Scientist: The target is an HTH hxlR-type domain-containing protein from Halobacteria.

Target sequence: MTRPDSDSDDAGNAETLLSVTFEGPAPTIDVQDKARLFVQLGRAHTIPILHEFESDPGPRRFSELQETLDVPSTTLTDRLRELTADGFITRQSYDEIPPRVEYTATQKTLDLAPMFEYLCRWGVCYEF

Starting minibinder: MTNKERLEQLLDELEEEVARDSLIYLMFIPMGRHAIKNNDKDKIKEYVEMGEIILKEVKKMNQ

The predicted pose of the binder on its target:
């Protein structure tokens, strides 16, 4: 599929990419909060993990995630802990032998769907 | 140092510090480069402020 037709430059592609849009003025977000968003989502592997959970919310086991995502075990452990603390996923441990642990996406993660759609469309337009 | 020159420095440092699948690499750095290319003084100033915060936190994460 070719890029959508547009009568403008890269800005026209941005208009097409924003067809999944929000009405009204953007919320007031200060520079600190904008920067913190980039920091929070800026660790290695965080975006691919969130995308996986947005696509398949779970419950998911660590070994399943590790097979699906090419992520070192210690890094995946750290990211899941961080994402749990930040409210993107929940962690549930079951009293079994050995214990079974599962992770499930929260609505905060599911609400990232427009961002992932935007990134996919943007990547096609600019050959990311 | 101008805001434009400072932003160039911040983006160069961030590009070396962050992973290629990071939202900083995928979005903030291109946003900054775009603002510089278009000489958008308001955005350049904002992105310097953001970049200072981001770089400080990234360096803490990389300690």
């Amino acid at each position: 599929m070719t890029r959508p037709d547009s009568d403008s430059d890269d800005a026209g592609n941005a208009e097409t990419l924003l067809s999944v849009t929000f009405e009204g003025p953007a919320p007031t977000i200060d520079v600190q909060d904008k920067a913190r968003l980039f920091v929070q989502l800026g660790r290695a592997h965080t975006i691919p993990i969130l995308h996986e959970f947005e696509s398949d919310p779970g419950p998911r086991r660590f070994s399943e995630l590790q097979e699906t995502l090419d992520v070192p075990s210690t890094t995946l452990t750290d990211r899941l802990r961080e994402l749990t603390a930040d409210g993107f996923i929940t962690r549930q441990s079951y009293d079994e032998i050995p214990p079974r642990v599962e992770y499930t996406a929260t609505q905060k993660t599911l609400d990232l769907a427009p961002m992932f759609e935007y990134l996919c469309r943007w990547g096609v337009c600019y050959e990311f | 140092m101008t805001n434009k020159e400072r932003l160039e420095q911040l983006l160069d440092e961030l590009e070396e510090e962050v992973a290629r699948d990071s939202l900083i690499y995928l979005m903030f750095i291109p946003m900054g480069r775009h603002a510089i290319k278009n000489n958008d003084k308001d955005k350049i100033k904002e992105y310097v402020e953001m970049g200072e915060i981001i770089l400080k936190e990234v360096k803490k994460m990389n300690q």

Colleague: Every structure and every gain, loss or tie here is computed rather than measured.

Scientist: What does L23F do? The binder's Leu23 contacts the target's Phe38, Leu41 and Ile47, with a backbone hydrogen bond to Leu41.

Colleague: It is predicted to destabilize the complex severely. No reliable binding arrangement emerges, so the cause is unclear.

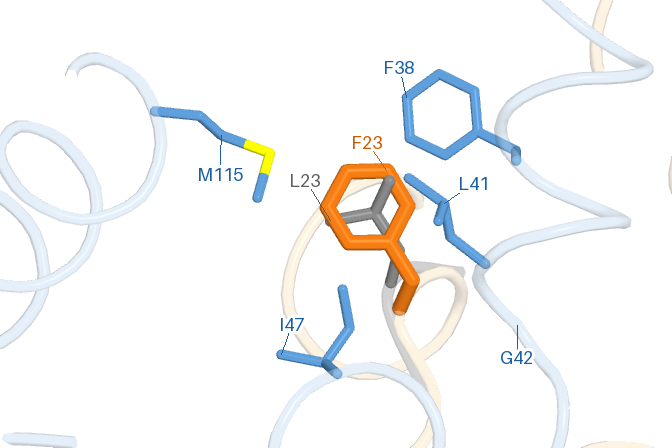
L23F near target Phe38, Leu41 and Ile47, with the old side chain gray, the new one orange and target residues blue. Each close-up shows one of several predicted models, with close polar atoms joined by dashes; only those that persist from model to model count as bonds in the text.

Scientist: And I24L? The binder's Ile24 rests against target Phe38 and Gly42.

Colleague: That ranks far lower, with no dependable placement on the target. Leucine is the same size but branches farther from the backbone, so shape may matter.

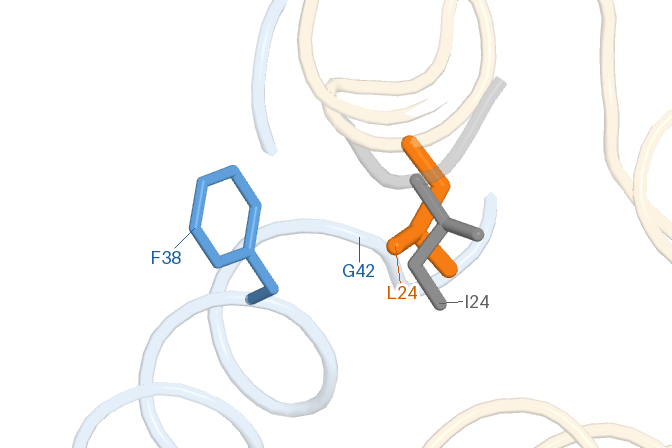
I24L beside target Phe38 and Gly42.

Scientist: What about I24H at the same spot?

Colleague: It is computed to be highly unfavorable, and the docking is again uncertain. A polar ring probably suits this nonpolar patch poorly.

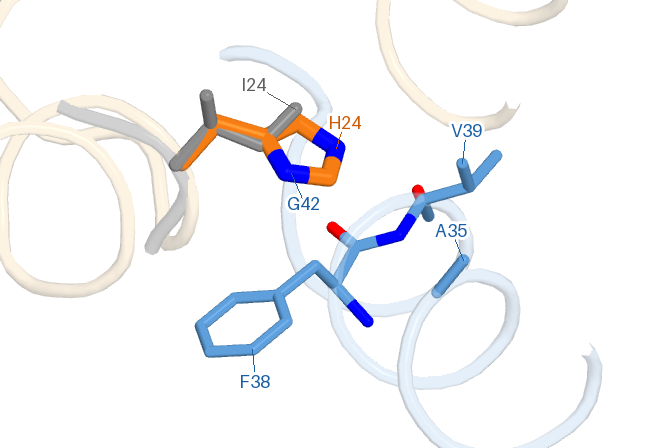
I24H laid onto the earlier design's pose, near target Phe38 and Gly42.

Scientist: H34F changes a residue in the binder's second helix that has no steady target contact.

Colleague: The variant ranks higher and becomes the baseline. Phe34 makes no steady contact either, so the interface doesn't explain the gain. It might help the binder's own packing.

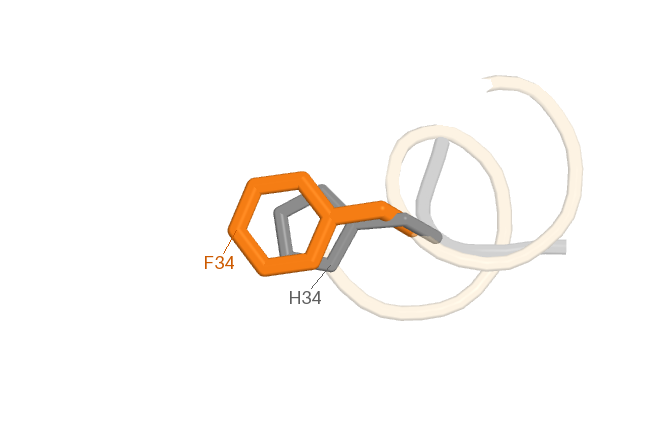
H34F, with no target residue close enough to draw.

Scientist: How does M50I fare? Met50, in the binder's third helix, touches target Val31, Lys34 and Phe38.

Colleague: It ranks about level and isn't kept. Ile50 trades Phe38 for Ala35, while the binder's Met27 picks up target Tyr118. It looks like an even exchange of nonpolar contacts.

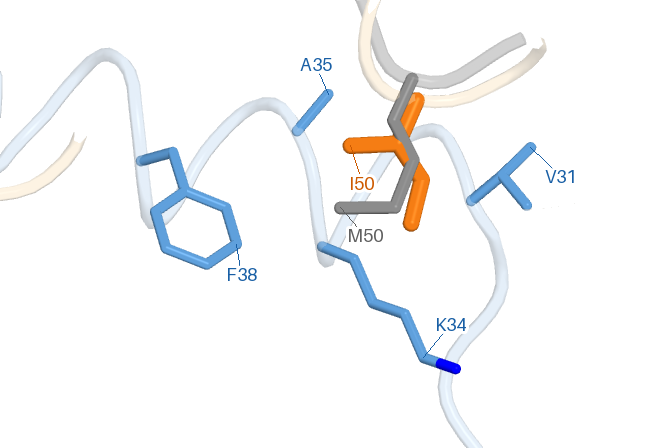
M50I among target Val31, Lys34, Ala35 and Phe38.

Scientist: Take Q9E+L23F+M61W. In the binder, Gln9 has no steady contact, Leu23 sits against target Phe38, Leu41 and Ile47, and Met61 touches target Arg43.

Colleague: Together they are predicted to boost binding, and all three enter the baseline. Phe23 retains leucine's contacts and adds target Met115, Trp61 spreads across target Val39, Gly42 and Arg43, and Glu9 still has no steady partner. The larger rings plausibly bury more surface, but no one substitution can be credited. L23F alone ranked far lower in the starting design, so its effect seems to depend on context.

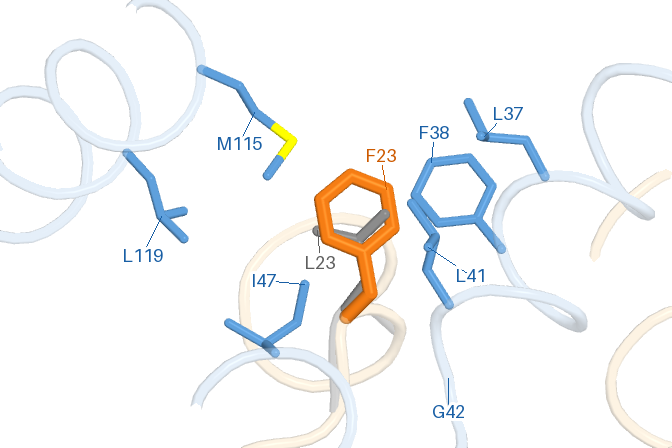
L23F amid target Phe38, Leu41, Ile47 and Met115.

Scientist: What happens with A19I? Ala19, in a binder loop, lies against target Ala44.

Colleague: It is predicted to diminish binding sharply. Ile19 still touches Ala44, but the binder's Asp21 and Ser22 lose their hydrogen bonds to the backbone of target His45 and Gly42, respectively. The extra bulk probably displaces the loop.

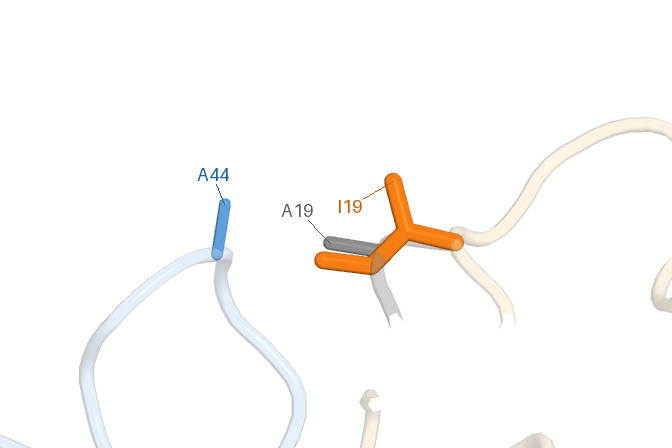
A19I next to target Ala44.

Scientist: And S22N+L26W? The binder's Ser22 touches and hydrogen-bonds to target Gly42, while its Leu26 only grazes target Ile47 and Trp122.

Colleague: The pair ranks far lower, without a credible bound structure. Asparagine might disturb the hydrogen bond, or tryptophan might crowd the interface, but their effects can't be separated.

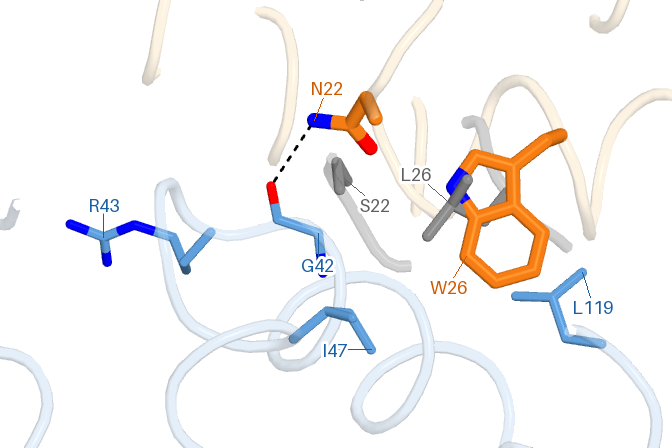
S22N+L26W near target Gly42, Arg43, Ile47 and Leu119.

Scientist: Consider F28Y+I54F. The binder's Phe28 and Ile54 both meet target Phe38, and Ile54 also touches Ala35.

Colleague: This is computed to be strongly unfavorable, leaving the binder's position unresolved. An added hydroxyl or a bulkier ring could upset the packing around Phe38, and either or both may be responsible.

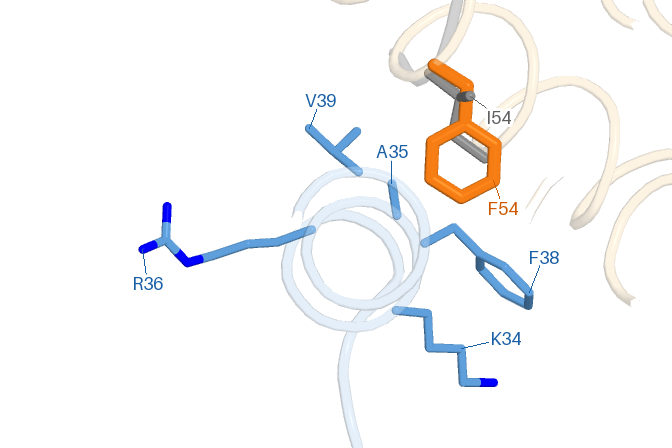
I54F laid onto the earlier design's pose, near target Ala35, Phe38 and Val39.

Scientist: What of I24V+M31V+M50Y? All three original side chains touch target Phe38. Ile24 also meets Gly42, and Met50 meets Val31 and Lys34.

Colleague: The combination is predicted to destabilize the complex greatly, and no trustworthy arrangement appears. Shrinking two side chains while enlarging another may spoil the fit around Phe38.

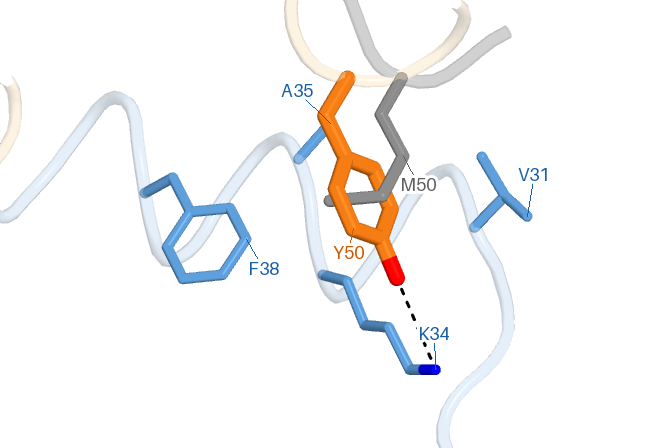
M50Y near target Val31, Lys34, Ala35 and Phe38.

Scientist: W61Y swaps the binder's ring lying over target Val39, Gly42 and Arg43.

Colleague: It ranks much lower. Tyr61 holds on to Val39 and Arg43 but loses Gly42. Glycine leaves the target's backbone exposed, and tryptophan's broader ring probably covers it better.

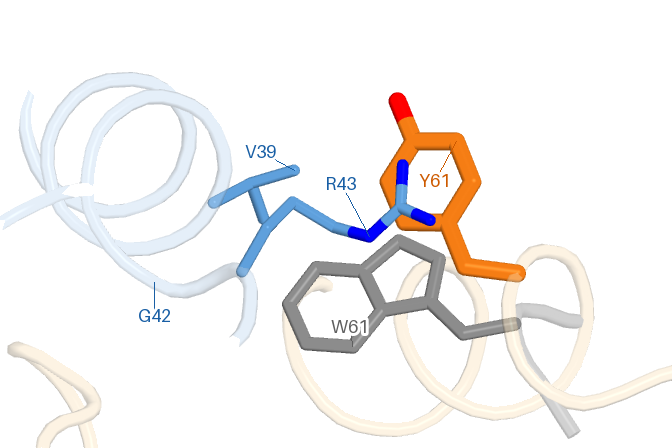
W61Y by target Val39, Gly42 and Arg43.

Scientist: How about A19Q, at the binder alanine touching target Ala44?

Colleague: That is computed to be unfavorable. Gln19 hardly reaches Ala44, and the binder's Phe23 loses its backbone hydrogen bond to target Leu41. As with isoleucine, a larger residue seems to shift its neighbors.

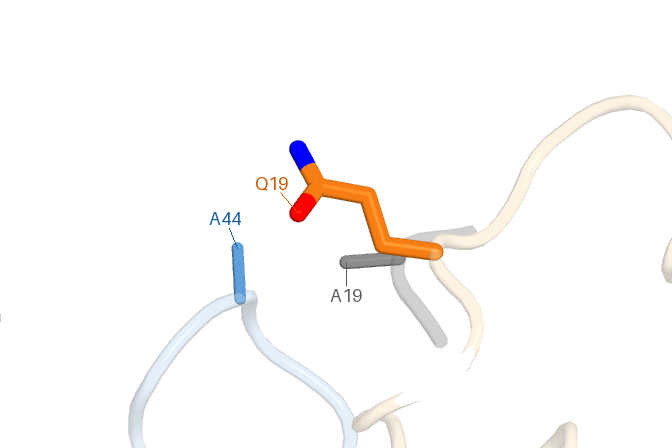
A19Q next to target Ala44.

Scientist: And I24V alone, where the binder's isoleucine meets target Phe38 and Gly42?

Colleague: The ranking is essentially unchanged, so Ile24 stays. Val24 keeps Phe38 but not Gly42, and the binder's Met27 gains contact with Phe38. Unlike leucine and histidine, valine shares isoleucine's branching next to the backbone, which may be what this site needs. The earlier triple's drop therefore probably involves M31V or M50Y.

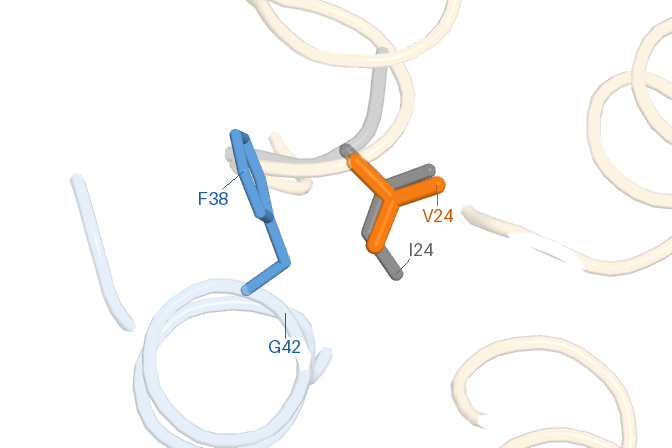
I24V beside target Phe38 and Gly42.

Scientist: What does D21R do? The binder's Asp21 contacts target Ala44 and Pro48 and hydrogen-bonds to the His45 backbone.

Colleague: A steep fall in binding is predicted, with no convincing placement. Aspartate's short carboxylate can accept a hydrogen bond from a backbone NH, a role the long, positive arginine is unlikely to fill.

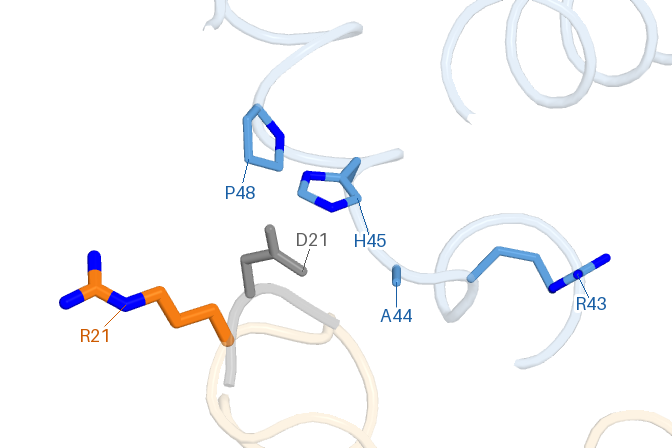
D21R near target Arg43, Ala44, His45 and Pro48.

Scientist: Then A19M+F34W? The binder's Ala19 touches target Ala44, and its Phe34 has no steady partner.

Colleague: This variant ranks lower. Met19 just brushes Ala44, Trp34 makes no steady contact, and the backbone hydrogen bond from binder Phe23 to target Leu41 disappears. The resemblance to A19Q suggests position 19, though F34W may contribute.

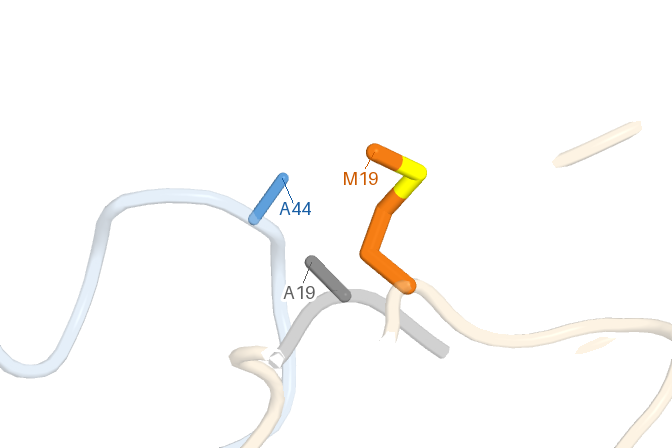
A19M next to target Ala44.

Scientist: What about M50F, replacing the binder methionine against target Val31, Lys34 and Phe38?

Colleague: It is computed to be very unfavorable, even though Phe50 keeps those contacts and adds Ala35. The contacts don't explain the drop. A rigid ring may fit awkwardly here, which would be consistent with the variant carrying Tyr50.

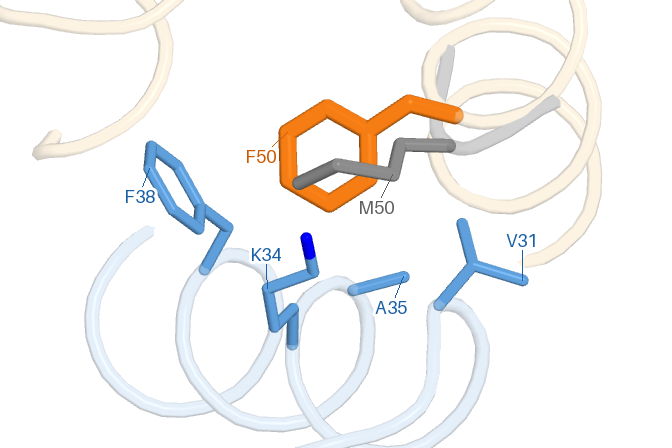
M50F among target Val31, Lys34, Ala35 and Phe38.

Scientist: And L26I+M50I? The binder's Leu26 skims target Ile47 and Trp122, and its Met50 touches target Val31, Lys34 and Phe38.

Colleague: The pair is predicted to stabilize the complex and is kept. Ile26 settles against Trp122, Ile50 meets Val31, Lys34 and Ala35, and the binder's Glu49 gains target Val31. M50I alone was neutral, which hints at L26I, but that was on an earlier baseline, so the credit remains uncertain.

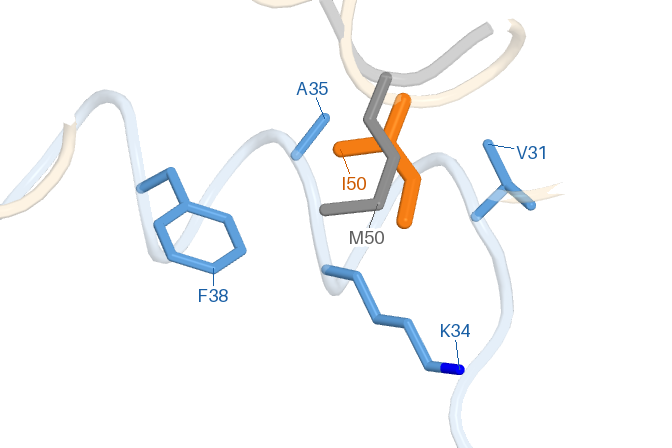
M50I among target Val31, Lys34, Ala35 and Phe38.

Scientist: Which design comes out best overall?

Colleague: That one, carrying Q9E+L23F+L26I+H34F+M50I+M61W. It ranks far above the start, and its interface is predicted with confidence.

Final sequence: MTNKERLEELLDELEEEVARDSFIYIMFIPMGRFAIKNNDKDKIKEYVEIGEIILKEVKKWNQ

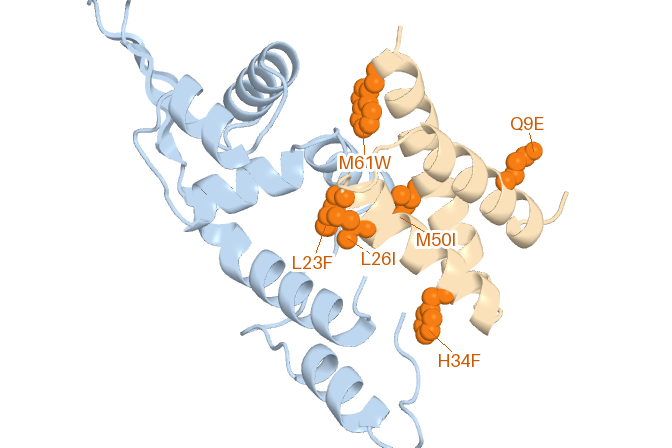
The final complex, with the target pale blue, the binder pale orange and side chains that differ from the start as orange spheres.

Scientist: So what does this target want from a binder?

Colleague: The predictions favor a closely fitted nonpolar surface around target Phe38, formed by the binder's Phe23, Ile24, Phe28, Met31 and Ile54. Position 24 does best with isoleucine or valine, and position 50 with isoleucine or methionine against target Val31 and Lys34. The best design also sets Ile26 against target Trp122, lays the broad Trp61 over target Val39, Gly42 and Arg43, and has a salt bridge from Glu46 to target Lys34. Away from the interface, phenylalanine beats histidine at binder position 34.

In the binder's loop, the predictions favor a small Ala19, with the short, polar Asp21 and Ser22 hydrogen-bonding to the target's backbone. They argue against larger residues at 19, arginine at 21, leucine or histidine at 24, an aromatic ring at 50 and tyrosine at 61.